Our target is a DUF2384 domain-containing protein from Microbacteriaceae.

Target sequence: MDVVEYGSWRRAGDEARELTIAQIATRRREVLGVRLVAYIGGEGTTSVVGAWVEGRAVPSADSDARLRTAFHALGILLERWDAVTIQSWFKGMNPLLGDVSPSRFLRERAPEAASDVLVAARFAMIS

Starting minibinder sequence: SEEEDEEDEEGQGSNKKTAEKILKALEKLLKNGDFLSEEIKEEALEIKKEIAKVIKLIKKNGNDSEEVKKLVKELIEKVKELLRKIPD

A model of the two together, with the target as the first chain:
């Protein structure tokens, strides 16, 4: 029987706001894979993720916001799911997002609209 | 929780499946939601009532009717707004 856990959702949000993008990318790329992180950030190559991790580059404001939203959603999903399931969720069509995948939604929408991915992640955890 | 499965190409009513997924999620939320405010609980109950009407309408008018498409879209937005109110 599943229970909604208020504290873990708050902690995921706090981490997404408080950590540097280098810290977030370091912690999260192993769960999502470097290709998915680069894709969500709006990039065509995976080498940019290494540059972010090492502090050699800073993503644009929009890319930063998209990545923080993705990592917030990831923190919510990690409460119950492993990396393979989470990656499948980010890649699969989602009816709460107009039948596009969460990764595509994050890449293609303005950052303020991308927060709907957090709502979809919460839905996944209670459904 | 079991793996979610979408069957859009079979014509088996993706709107019906979406409505049923929302209903199941709201039932779980209410069952385990002692920490939720009464306002959030009441809103979840109202959405459940609307889902029951939508599922009945799907049986009468079919999954792809324009009325059903509109109502399912509205249900999705209401659920999204409800979930935004739960603090993160």
């Amino acid at each position: 029987m599943d229970v909604v856990e208020y504290g873990s959702w708050r902690r995921a949000g706090d981490e997404a706001r408080e950590l540097t993008i280098a810290q977030i990318a370091t912690r999260r790329r192993e769960v999502l894979g470097v290709r998915l992180v680069a894709y969500i950030g709006g990039e065509g190559t995976t080498s940019v993720v290494g540059a972010w991790v090492e502090g050699r580059a800073v993503p644009s404001a929009d890319s930063d916001a998209r990545l923080r939203t993705a990592f917030h959603a990831l923190g919510i999903l990690l409460e119950r799911w492993d990396a393979v399931t989470i990656q499948s969720w980010f890649k699969g069509m989602n009816p709460l997002l107009g039948d596009v995948s969460p990764s595509r939604f994050l890449r293609e929408r303005a950052p303020e609209a991308a927060s709907d991915v957090l709502v979809a992640a919460r839905f996944a955890m209670i459904s | 929780s079991e793996e979610e499965d979408e069957e859009d190409e079979e014509g088996q009513g993706s709107n019906k499946k979406t409505a049923e997924k929302i209903l199941k999620a709201l039932e779980k939320l209410l069952k385990n939601g002692d920490f939720l405010s009464e306002e959030i609980k009441e809103e979840a109950l109202e959405i459940k009532k609307e889902i029951a009407k939508v599922i009945k309408l799907i049986k009468k008018n079919g999954n792809d009717s324009e009325e059903v498409k509109k109502l399912v879209k509205e249900l999705i937005e209401k659920v999204k707004e409800l979930l935004r109110k739960i603090p993160d």

Every structure and outcome here is a computed prediction, untested by experiment.

## Round 1: K80I

If we make K80I, in the binder's fourth helix, binding is likely to be poorer. The lysine lies against target L96, D116 and V119, with a hydrogen bond to the L96 backbone and a salt bridge to D116. Isoleucine touches target L96 and F123 but can make neither polar bond. The pose shifts, and binder I22 and A25 lose hold of F123.

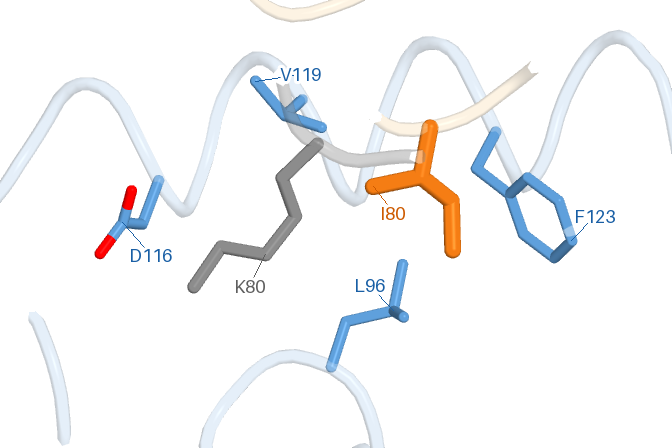
K80I, with the old side chain in gray, the new in orange, and target L96, D116, V119 and F123 in blue. Each close-up shows one of several predicted models, with close polar atoms joined by dashes; the text goes by what most predictions agree on, which may be fewer bonds.

## Round 2: L83S

What happens with L83S, a turn further along, is that predicted binding drops sharply. Leucine rests against target V119 and F123 while its backbone hydrogen-bonds to R122. With serine, the binder cannot be placed reliably. A small polar group probably leaves that greasy patch uncovered.

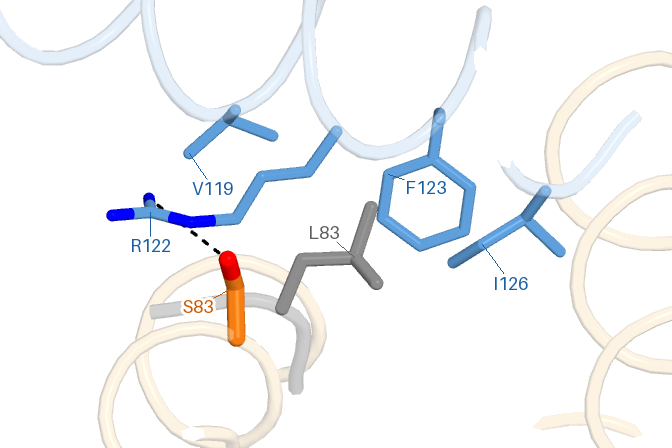
L83S beside target V119, R122, F123 and I126.

## Round 3: K31W

In our computational screen, K31W, in the binder's second helix, is predicted to weaken binding. Neither side chain has a lasting contact with the target. Elsewhere, binder I86 loses its backbone hydrogen bond to target R122, but the local contacts don't tell us why.

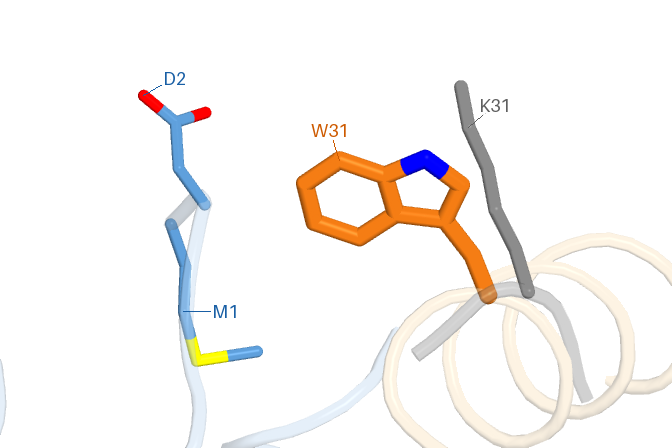
K31W with target M1 and D2.

## Round 4: I22V

Next we examine I22V, also in the second helix, and the result is a large predicted loss against the baseline. Isoleucine meets the ring of target F123, whereas the valine variant finds no dependable binding position. Valine is just one carbon smaller, so reach seems to matter here.

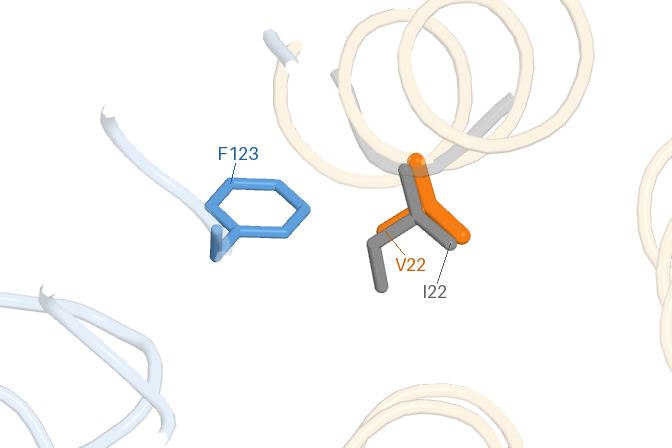
I22V beside target F123.

## Round 5: A25S

If we make A25S, one turn on, we can expect poorer binding. Alanine nestles against target F123, I126 and S127. Serine keeps the first two and hydrogen-bonds to S127, while binder F35 loses target Y6. The new bond may not repay the cost of putting a hydroxyl among hydrophobic neighbours.

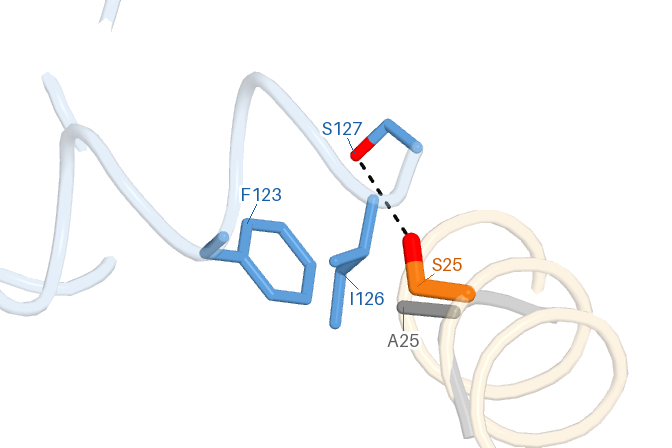
A25S with target F123, I126 and S127.

## Round 6: N32F

With N32F, further along the second helix, predicted binding goes up. Asparagine has no stable partner, but phenylalanine reaches target M1, a reasonable hydrophobic match. Binder K24 also gains contact with target S127, although binder K28 loses its hydrogen bond there and binder V79 leaves target F123. We carry N32F forward in the baseline.

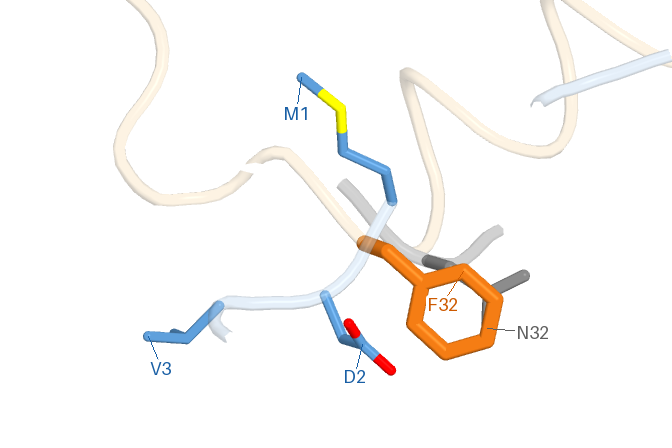
N32F with target M1, D2 and V3.

## Round 7: F32G

Our screen predicts that F32G weakens binding. Glycine has no side chain to offer target M1, so that contact disappears, which may explain the loss. We keep phenylalanine.

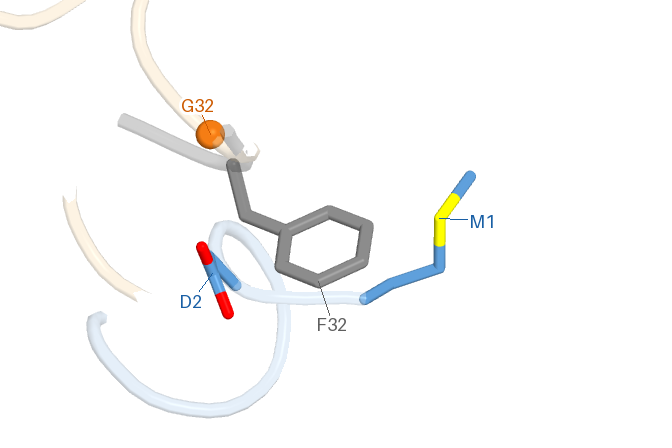
F32G with target M1 and D2.

## Round 8: D88A

We turn to D88A, at the binder's very end, and the prediction is rough parity with the baseline. Aspartate contacts target H72 and forms a salt bridge with R122, while alanine only grazes target Y6, R10 and R122. That salt bridge apparently adds little, perhaps because chain ends tend to be mobile. Aspartate stays.

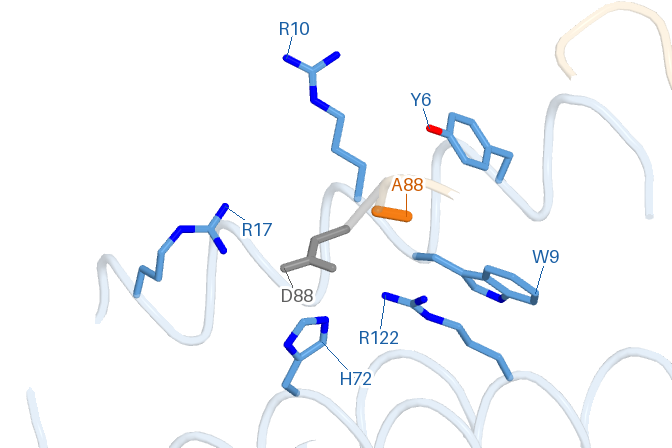
D88A with target Y6, W9, R10, R17, H72 and R122.

## Round 9: A25V

If we make A25V in the second helix, binding is likely to be better. Valine meets the same target residues as alanine, F123, I126 and S127, with more hydrophobic surface. Binder K28 regains its hydrogen bond to the S127 backbone and is no longer near the like charge of target R80, and binder V79 returns to F123. Set beside serine, this suggests the site prefers a little nonpolar bulk. A25V joins the baseline.

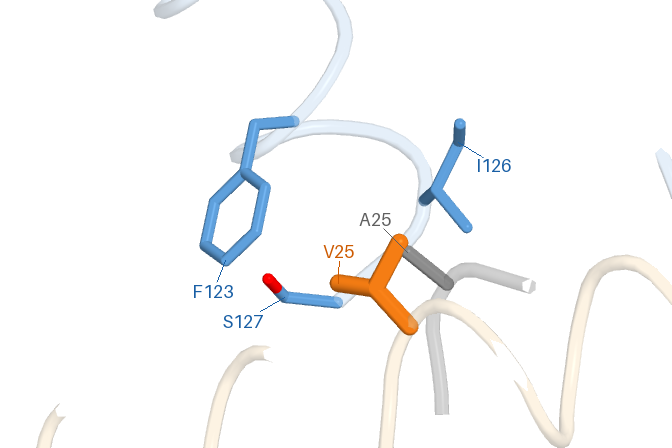
A25V beside target F123, I126 and S127.

## Round 10: L83I

What happens with L83I, in the fourth helix, is that predicted binding rises. Isoleucine preserves the contacts with target V119 and F123 and the backbone hydrogen bond to R122, and now also leans against R122. The two side chains are the same size, so the benefit probably comes from shape. We keep this replacement too.

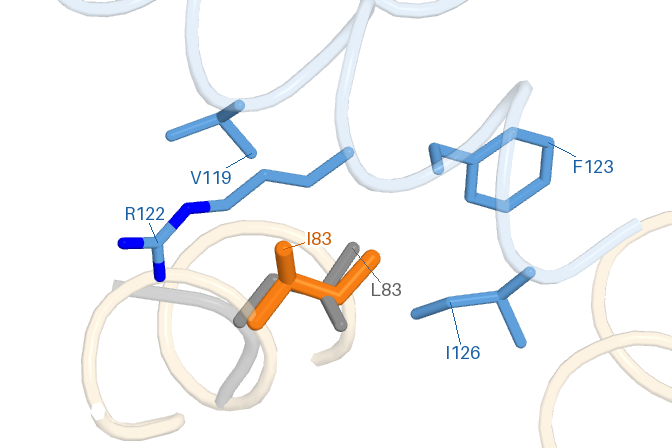
L83I beside target V119, R122, F123 and I126.

## Round 11: K80R

In our screen, K80R is predicted to weaken binding. Arginine retains the salt bridge to target D116 and still touches L96 and V119. But the hydrogen bond to the L96 backbone goes, and binder I86 loses target W9. So positive charge alone seems insufficient, and lysine's geometry may matter as well.

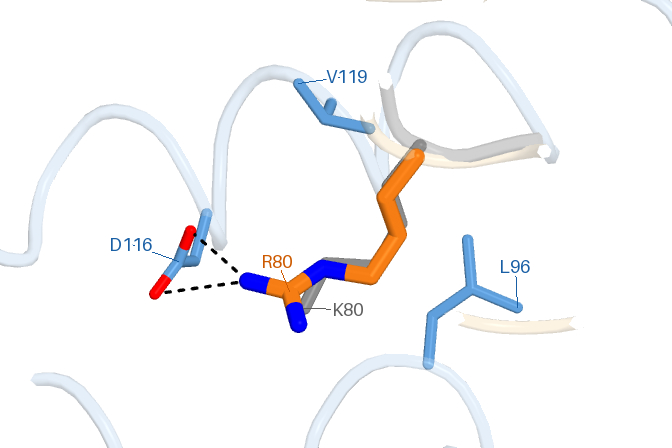
K80R with target L96, D116 and V119.

## Round 12: K80Y

At the same position we examine K80Y, and the result is a large computed loss. No trustworthy arrangement of the complex emerges, so we have no new contacts to read. Presumably a rigid, neutral ring cannot reproduce lysine's bonds to target L96 and D116.

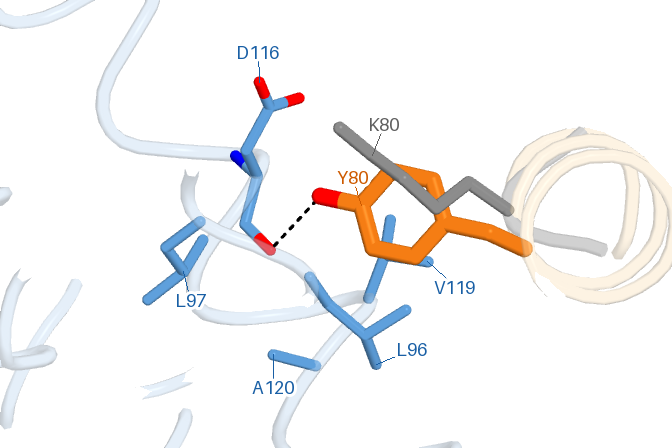
K80Y with target L96, L97, D116, V119 and A120.

## Round 13: F35M

If we make F35M, in the loop after the second helix, binding is likely to be comparable. In this baseline phenylalanine has no persistent target contact, and methionine finds none either. There seems little to lose or gain, and the baseline stands.

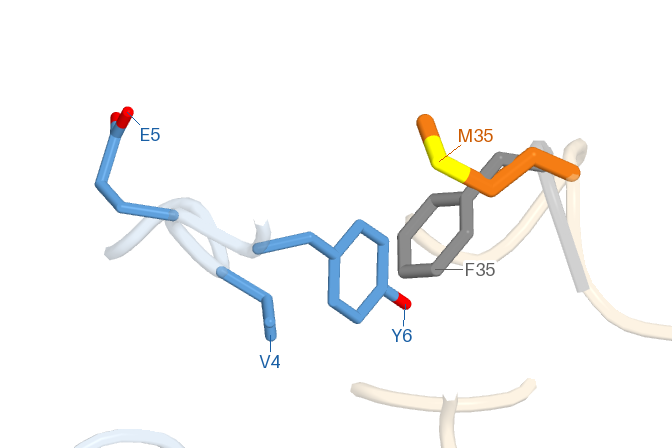
F35M with target V4, E5 and Y6.

## Round 14: F35Y

With F35Y, predicted binding more or less stays put. Tyrosine does settle against target Y6, where phenylalanine has no lasting contact. So an added aromatic contact need not bring a gain, and we leave this replacement behind.

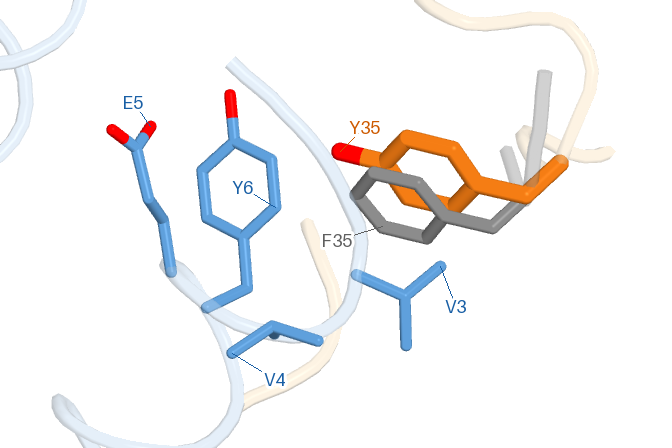
F35Y with target V3, V4, E5 and Y6.

## Round 15: D88E

Our screen predicts that D88E leaves binding about unchanged. The terminal aspartate now touches target R10 and pairs with R122. Glutamate gives up that salt bridge, contacts target W9 and R10, and makes a backbone-to-backbone hydrogen bond with target G7. The tail appears to have several similarly useful arrangements, and we stay with aspartate.

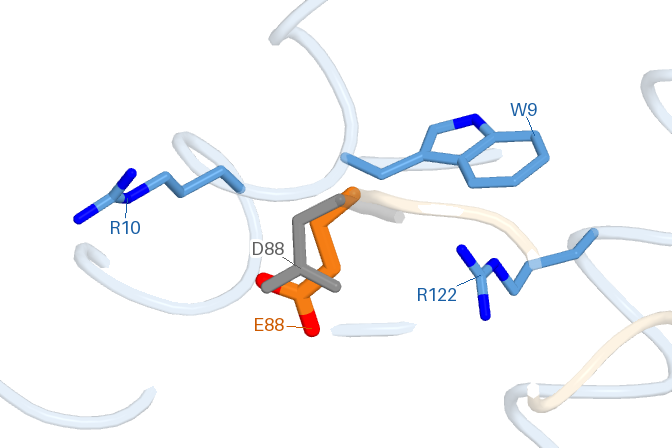
D88E with target W9, R10 and R122.

## Round 16: F32G

We examine F32G again, now with A25V/L83I in place, and the prediction is near parity with the baseline. Here phenylalanine only brushes target D2, and glycine only brushes target V3. Unlike in round 7, there is no M1 contact to lose, which may be why the same replacement fares differently. Phenylalanine remains.

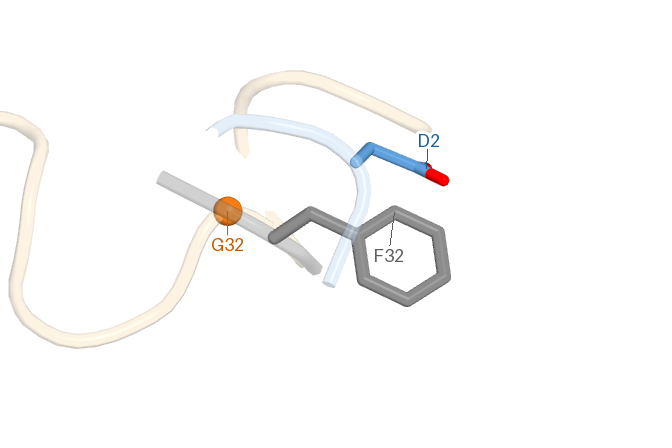
F32G with target D2.

## Round 17: K80W

If we make K80W in the fourth helix, binding is likely to be far poorer. Tryptophan covers target L96, D116, V119 and A120, but lysine's hydrogen bond and salt bridge are gone. Binder I22, I76 and D88 lose target F123, L96 and R10 respectively, and binder K28 approaches the positive charge of target R80. Although binder F32 picks up target Y6 and W9, the bulky tryptophan seems to unsettle the wider interface.

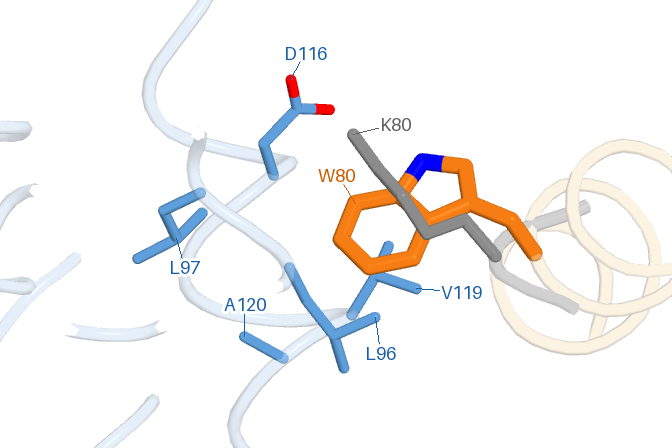
K80W with target L96, L97, D116, V119 and A120.

## Round 18: F32E

What happens with F32E, in the second helix, is that predicted binding holds about level. Phenylalanine's glancing contact with target D2 gives way to glutamate lying against target M1, and binder K28 gains a hydrogen bond to the backbone of target I126. In this background the position appears not to need a ring. The baseline is unchanged.

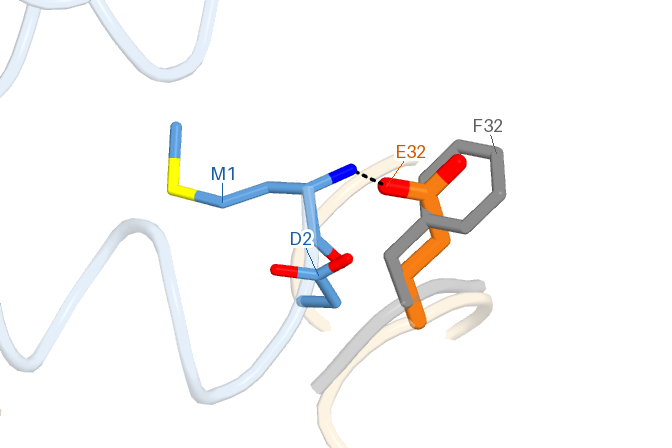
F32E with target M1 and D2.

## What the target wants

Our best design carries A25V/N32F/L83I. It is predicted to bind far better than the starting design, and its interface is modelled with confidence.

Final sequence: SEEEDEEDEEGQGSNKKTAEKILKVLEKLLKFGDFLSEEIKEEALEIKKEIAKVIKLIKKNGNDSEEVKKLVKELIEKVKELIRKIPD

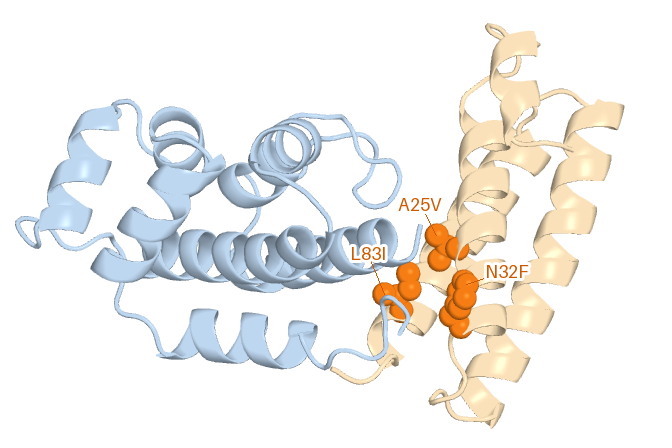
The whole final complex, with the target in pale blue, the binder in pale orange, and side chains that differ from the start as orange spheres.

So what do the predictions favor? First, a close hydrophobic fit around target F123, supplied by the binder's second and fourth helices. Among the residues tried, that means isoleucine at binder position 22, valine at 25 and isoleucine at 83. Binder K21 and V79 also meet that ring, while binder L29 covers target I126, and binder T18 and I76 rest on the target's P95 and L96 loop.

Second, they favor lysine at binder position 80, the only residue tried there that both hydrogen-bonds to the target's L96 backbone and pairs with D116. Binder R84 adds another salt bridge to D116, and binder K28 bonds to the backbone of target S127, though neither position is varied here.

Binder positions 35 and 88 tolerate the replacements tried, as does 32 once A25V/L83I is present. What the predictions tell us to avoid is serine at binder position 25 or 83, the shorter valine at 22, tryptophan at 31, and giving up the lysine at 80, above all for a large aromatic ring.